# Side-chain substitutions in a minibinder against a sulfur transferase

The starting design is an 86-residue minibinder modelled against a TIGR01244 family sulfur transferase.

Target sequence: MSRFRTVTDKISVSPQITPADVSAAADEGFALIVNNRPDGEEPGQPDGAEISAAAEEAGLGYIYIPVRGMPTPDQVEAVREAVDEAHGKVLLFCRSGTRSIVSWSLGQAQSGANSRDELVELGEAAGYDLSGVLPR

Starting binder sequence: MSLAEEVIKKVKILRKWGWDEEQVIMLVFYFIAYKEGGIIFDESKEYRKKVLDYLEENKEELKKVWKQIPGFDFDKDLELLKKLFQ

Backbone model:
């Protein structure tokens, strides 16, 4: 069973991942890990460095774009650029996946790549309610 | 910068990005809950409950902040938030 929540054929989101999950992501054809979770958010949280090391070992790219609340415009752009430049599937994670999918979704809405209704539907299918947080 | 000034700046950015006024109010409360309350954004029923609990527990201090923001009314804005969470 996949532990990653598919949003599109290009991106998936996940709650906090482990080094073992990075190995699984490589086996599933992911090329890039985007870490949206600030280090030190909770006791026992894997350090970003552990995830980065696992990604390097597995041949995956790794980008750290920590999002502490609602993403800022700069963070939204950084996520969009990272996804656009990736040469394969992208796995984004934070504590629950919410900040990851919100950051990606805002970029899609701002660029016009997806309509709001499409993004709400994609979010729902992945287990996230975007209807309140996306511009109406 | 004061908390009130940070909120005013946040409101300008949110409006520029196209959120409507009800969403702006909600997102301002999310900002406060994170900035002042340390409540990590998650957008779930559990997160929404934490936000409401925080706002109720700290309403007297937050009303002082709201008084510094033209057009804002804490009790009215909190009632709007509760309605949005239903």

The binder rests on the target mainly through its first two helices and the loop after each. Helix 1 lies against target Pro73, while the first loop and helix 2 meet the target's C-terminal stretch, Gly132 to Arg136. The second loop reaches the surface around target Met70 and Thr98.

Structures and outcomes alike are computed rather than measured, with each effect judged by comparing predicted interfaces. Every trial makes one substitution in the baseline, the best binder so far.

## 1. Arginine in place of Met26

Met26, in the binder's second helix, lies against target Val133. Arginine here is expected to reduce affinity greatly. No reliable pose emerges, possibly because a charged group is poorly accommodated beside a nonpolar valine.

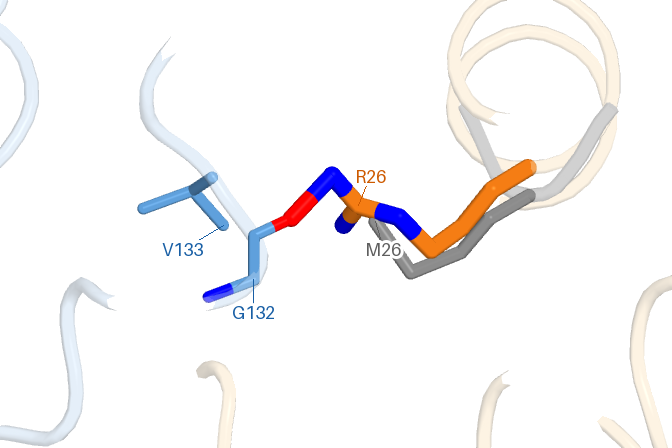
Arginine (orange) in place of binder Met26 (gray), with target Gly132 and Val133 (blue). Each close-up shows one of several predicted models, with close polar atoms joined by dashes; a bond that most other predictions lack is treated as absent in the text.

## 2. Asparagine in place of Trp19

From the binder's first loop, Trp19 touches target Met70, Leu106 and Pro135 and hydrogen-bonds to the Val133 backbone. A large loss of affinity is predicted with asparagine. The binder's placement becomes uncertain, and the small amide probably cannot cover this hydrophobic patch.

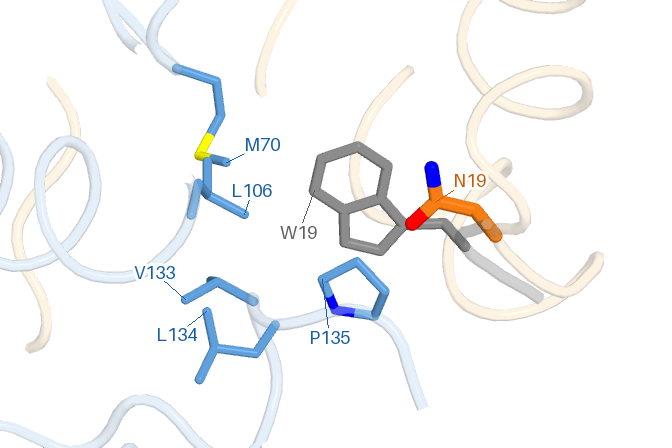
Asparagine in place of binder Trp19, superimposed on the baseline pose, with target Met70, Leu106, Val133 and Pro135.

## 3. Proline in place of Ile40

Binder Ile40, in the second loop, contacts target Glu41. Proline is expected to reduce affinity. The model settles on no clear arrangement, though proline's restricted backbone may distort the loop that presents binder Phe41 and Asp42.

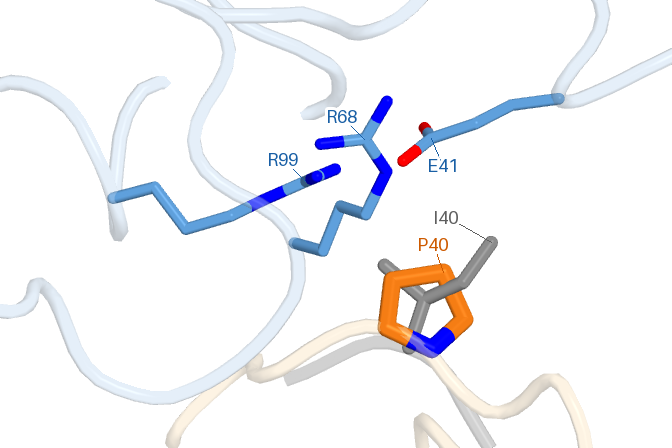
Proline in place of binder Ile40, with target Glu41, Arg68 and Arg99.

## 4. Valine in place of Gly18

Gly18, in the binder's first loop, only grazes target Pro135. With valine, predicted affinity falls sharply. The pose is unresolved, but glycine permits backbone angles that valine disfavors, and this turn may need them.

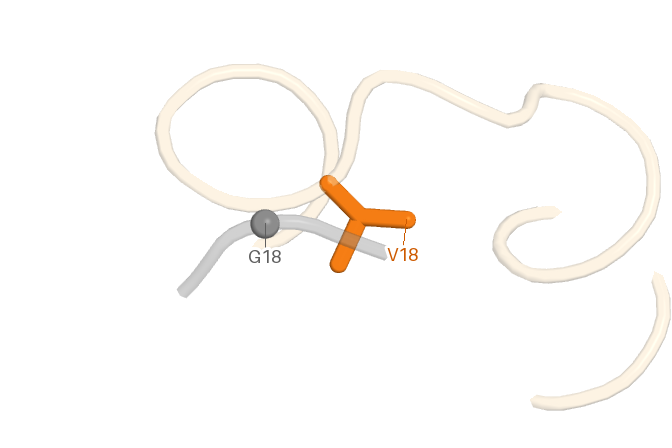
Valine in place of binder Gly18, superimposed on the baseline pose.

## 5. Lysine in place of Met26

This trial returns to binder Met26 and its contact with target Val133. Lysine is expected to reduce affinity substantially. As with arginine, no dependable pose results, suggesting that a long, flexible side chain cannot stand in for methionine if it ends in a positive charge.

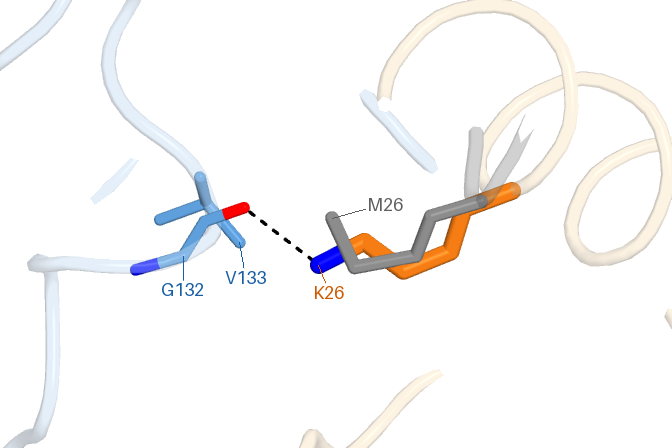
Lysine in place of binder Met26, with target Gly132 and Val133.

## 6. Isoleucine in place of Phe41

Phe41 extends from the binder's second loop to target Gly69, Met70, Thr98, Val102 and Val133. Isoleucine brings a steep drop in predicted affinity. The complex is poorly defined, and hydrophobicity alone seems insufficient without the ring's reach and flat face.

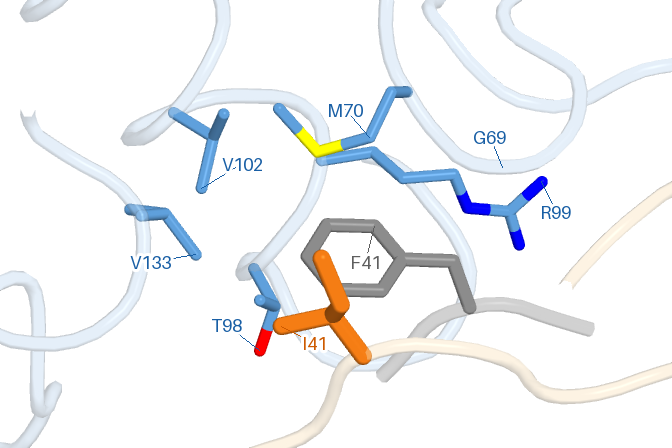
Isoleucine in place of binder Phe41, with target Met70, Thr98, Val102 and Val133.

## 7. Glutamate in place of Asp20

Binder Asp20, in the first loop, forms a salt bridge with target Arg136. The expected effect of glutamate is reduced affinity. No trustworthy contacts can be assigned, but since the charge is unchanged, the extra methylene is the likely cause.

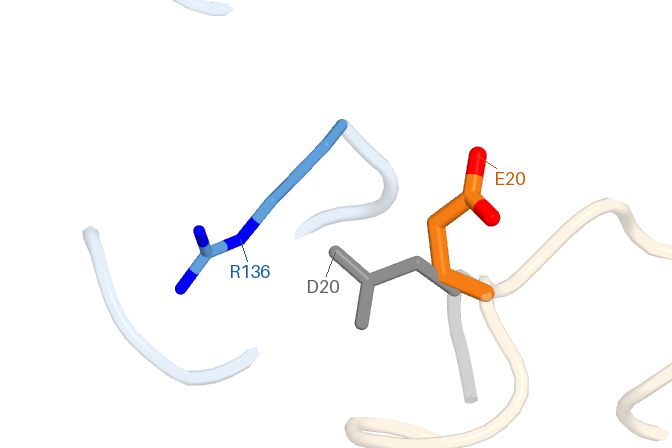
Glutamate in place of binder Asp20, with target Arg136.

## 8. Tyrosine in place of Trp19

Binder Trp19 spans target Met70, Leu106 and Pro135 while hydrogen-bonding to the Val133 backbone. Tyrosine is expected to enhance affinity greatly, and this variant becomes the baseline.

Tyr19 keeps the hydrogen bond and now lies along target Val133, Leu134 and Pro135. Binder Gln23 gains contact with target Pro135, although binder Arg48 loses its salt bridge to target Asp129. The smaller ring may fit the C-terminal stretch more closely while still supplying a hydrogen-bond donor.

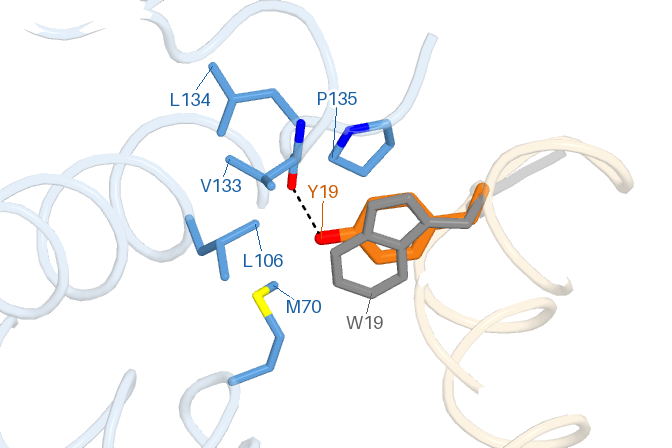
Tyrosine in place of binder Trp19, with target Met70, Leu106, Val133, Leu134 and Pro135.

## 9. Asparagine in place of Asp42

In the binder's second loop, Asp42 hydrogen-bonds to target Ser96 and, through its backbone, to Thr98. Asparagine lowers predicted affinity. It still bonds to both residues, but the backbone of binder Trp17 loses its hydrogen bond to target Gln110. A negative charge may be preferable here, near target Arg95.

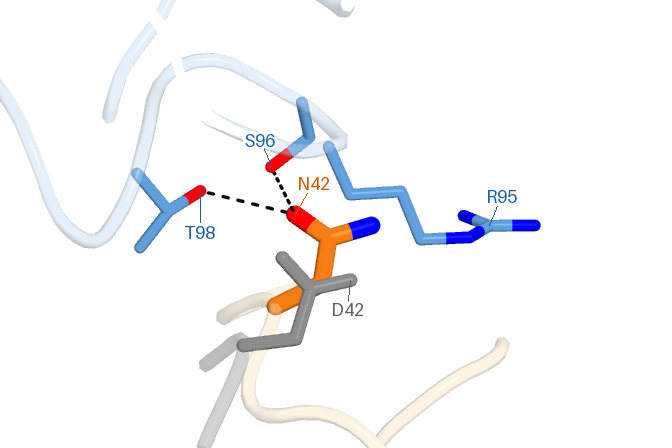
Asparagine in place of binder Asp42, with target Arg95, Ser96 and Thr98.

## 10. Glutamine in place of Asp42

Binder Asp42, bonded to target Ser96 and Thr98, is now exchanged for a longer amide. Affinity is expected to decline. Glutamine hydrogen-bonds to target Arg95 and rests against Ser96, while binder Trp17 loses its bond to target Gln110 and binder Gln23 leaves target Pro135. Both amides thus point to a role for the charge.

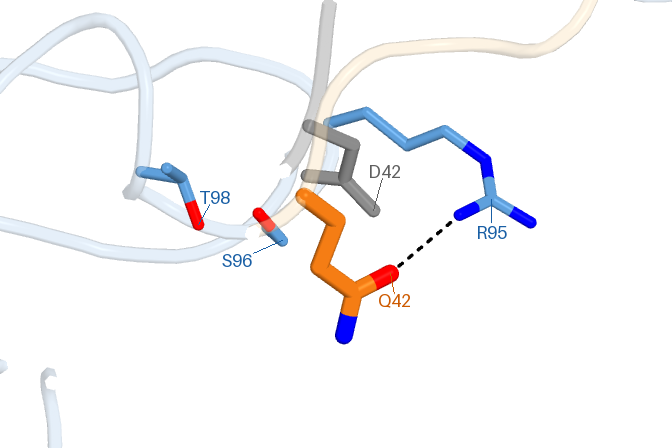
Glutamine in place of binder Asp42, with target Arg95, Ser96 and Thr98.

## 11. Proline in place of Tyr19

Binder Tyr19 lines target Val133 to Pro135 and bonds to the Val133 backbone. Proline is expected to reduce affinity severely. The binder cannot be placed with confidence, plausibly because proline offers neither an aromatic surface nor a hydrogen-bond donor.

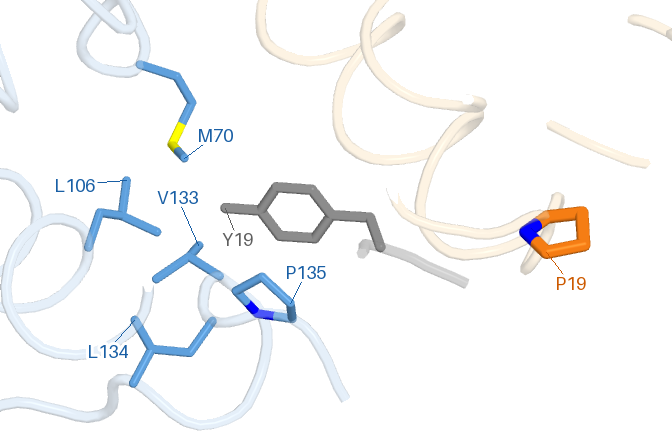
Proline in place of binder Tyr19, superimposed on the baseline pose, with target Val133, Leu134 and Pro135.

## 12. Tryptophan in place of Leu27

Leu27, in the binder's second helix, touches target Met70. Tryptophan leaves predicted affinity essentially unchanged, so the baseline keeps leucine. The ring reaches both Met70 and Val133 of the target, and binder Leu14, Trp17 and Met26 gain packing. Losses may offset this, as binder Phe41 leaves target Met70 and binder Trp17 loses its bond to target Gln110.

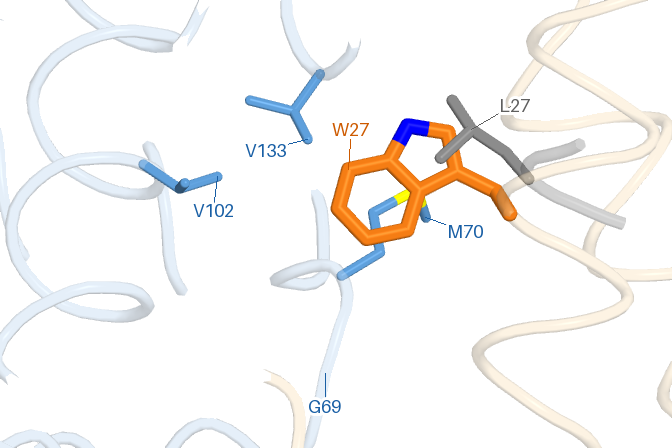
Tryptophan in place of binder Leu27, with target Gly69, Met70, Val102 and Val133.

## 13. Aspartate in place of Ile40

Binder Ile40 sits against target Glu41. Aspartate is expected to reduce affinity greatly. It contacts target Arg95 and forms a salt bridge with Arg99, but its neighbours rearrange: binder Glu43 trades target Val133 for Thr98, Tyr128 and Asp129. Binder Asp42 and Trp17 also lose their backbone hydrogen bonds to the target. These shifts apparently cost more than the salt bridge returns.

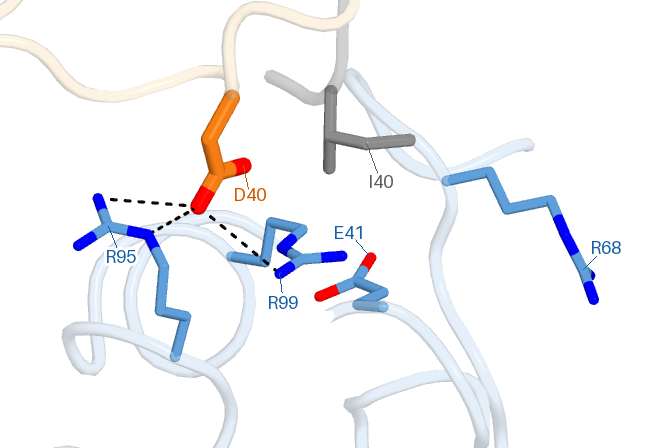
Aspartate in place of binder Ile40, with target Glu41, Arg95 and Arg99.

## 14. Isoleucine in place of Trp17

Trp17, in the binder's first helix, covers target Pro73, Val76, Leu106 and Gln110, with a backbone hydrogen bond to the last. Predicted affinity is far lower with isoleucine. No convincing pose remains, probably because the shorter side chain cannot span this patch.

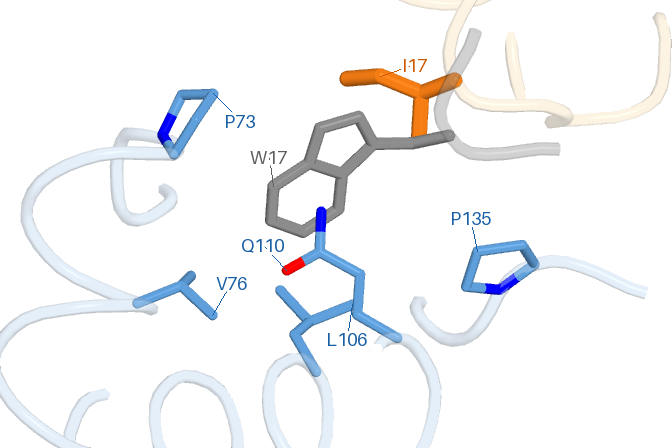
Isoleucine in place of binder Trp17, with target Pro73, Val76, Leu106 and Gln110.

## 15. Threonine in place of Phe41

In this baseline, binder Phe41 touches target Gly69, Met70, Thr98, Arg99, Val102 and Val133. A large reduction in affinity is expected from threonine. It merely brushes target Gly69 and Arg99, and binder Trp17 loses its bond to target Gln110. As with isoleucine, the site appears underfilled.

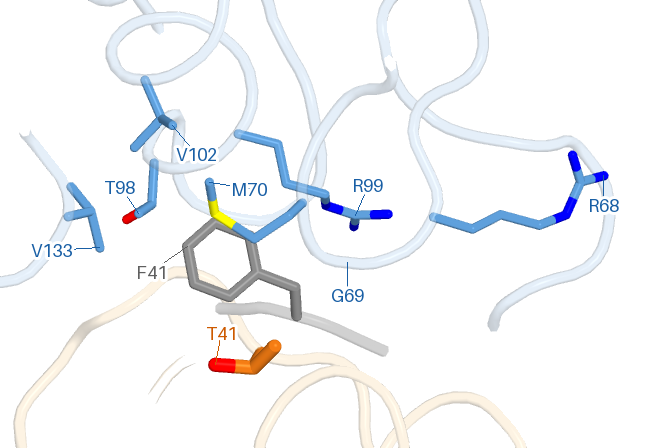
Threonine in place of binder Phe41, with target Gly69, Met70, Arg99 and Val102.

## 16. Asparagine in place of Ser44

Ser44, in the binder's second loop, makes no persistent contact with the target. Asparagine is expected to enhance affinity and joins Tyr19 in the baseline. It makes no lasting contact either, while binder Ile40 leaves target Glu41 and binder Asp42 loses its backbone bond to target Thr98. The contacts do not explain the gain, though the loop's conformation may change.

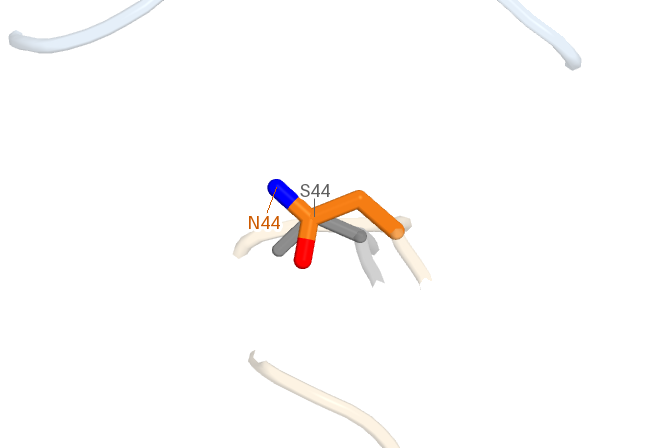
Asparagine in place of binder Ser44.

## 17. Glutamate in place of Asp20

Binder Asp20 still pairs with target Arg136, now with Tyr19 and Asn44 present in the binder. Glutamate again reduces predicted affinity. It keeps the salt bridge and leans against the arginine, but binder Gln23 loses contact with target Pro135. The added length may disturb the neighbouring fit.

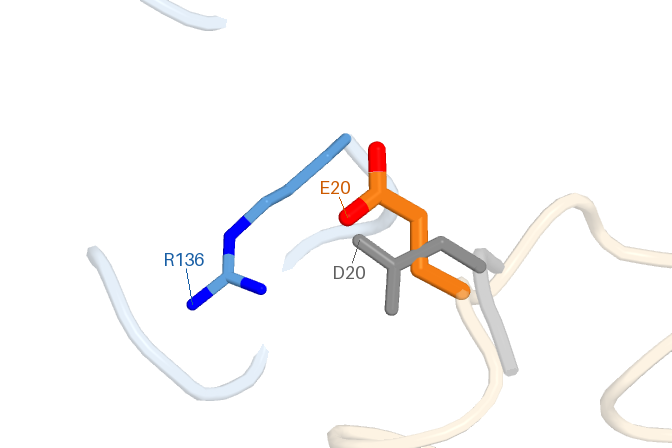
Glutamate in place of binder Asp20, with target Arg136.

## The final design and the target's preferences

The best design carries tyrosine in place of Trp19 and asparagine in place of Ser44. Its interface is confidently modelled, and its predicted affinity is far above that of the starting design.

Final binder sequence: MSLAEEVIKKVKILRKWGYDEEQVIMLVFYFIAYKEGGIIFDENKEYRKKVLDYLEENKEELKKVWKQIPGFDFDKDLELLKKLFQ

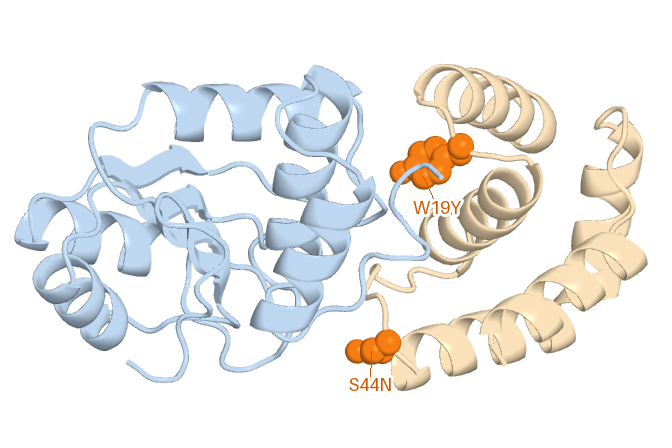
The final complex, with the target pale blue, the binder pale orange, and binder Tyr19 and Asn44 as orange spheres.

The predictions favor three aromatic anchors on the binder: Trp17 over target Pro73, Val76 and Leu106; Tyr19 along target Val133 to Pro135; and Phe41 among target Met70, Thr98 and Val102. Position 19 does best with tyrosine, which combines a compact ring with a hydrogen bond to the target backbone.

Polar contacts surround these anchors. Binder Asp20 and Glu22 pair with target Arg136, binder Gln23 bonds to the target's C-terminal backbone, and binder Asp42 engages target Arg95, Ser96 and Thr98. Aspartate is preferred to glutamate at position 20 and to either amide at 42. The predictions also favor nonpolar Met26 and Ile40, flexible Gly18 and, for unclear reasons, Asn44 in the binder, while position 27 accepts leucine or tryptophan.

They disfavor smaller, nonaromatic residues at the anchors, positive charge at position 26, valine at 18, and proline or aspartate at 40.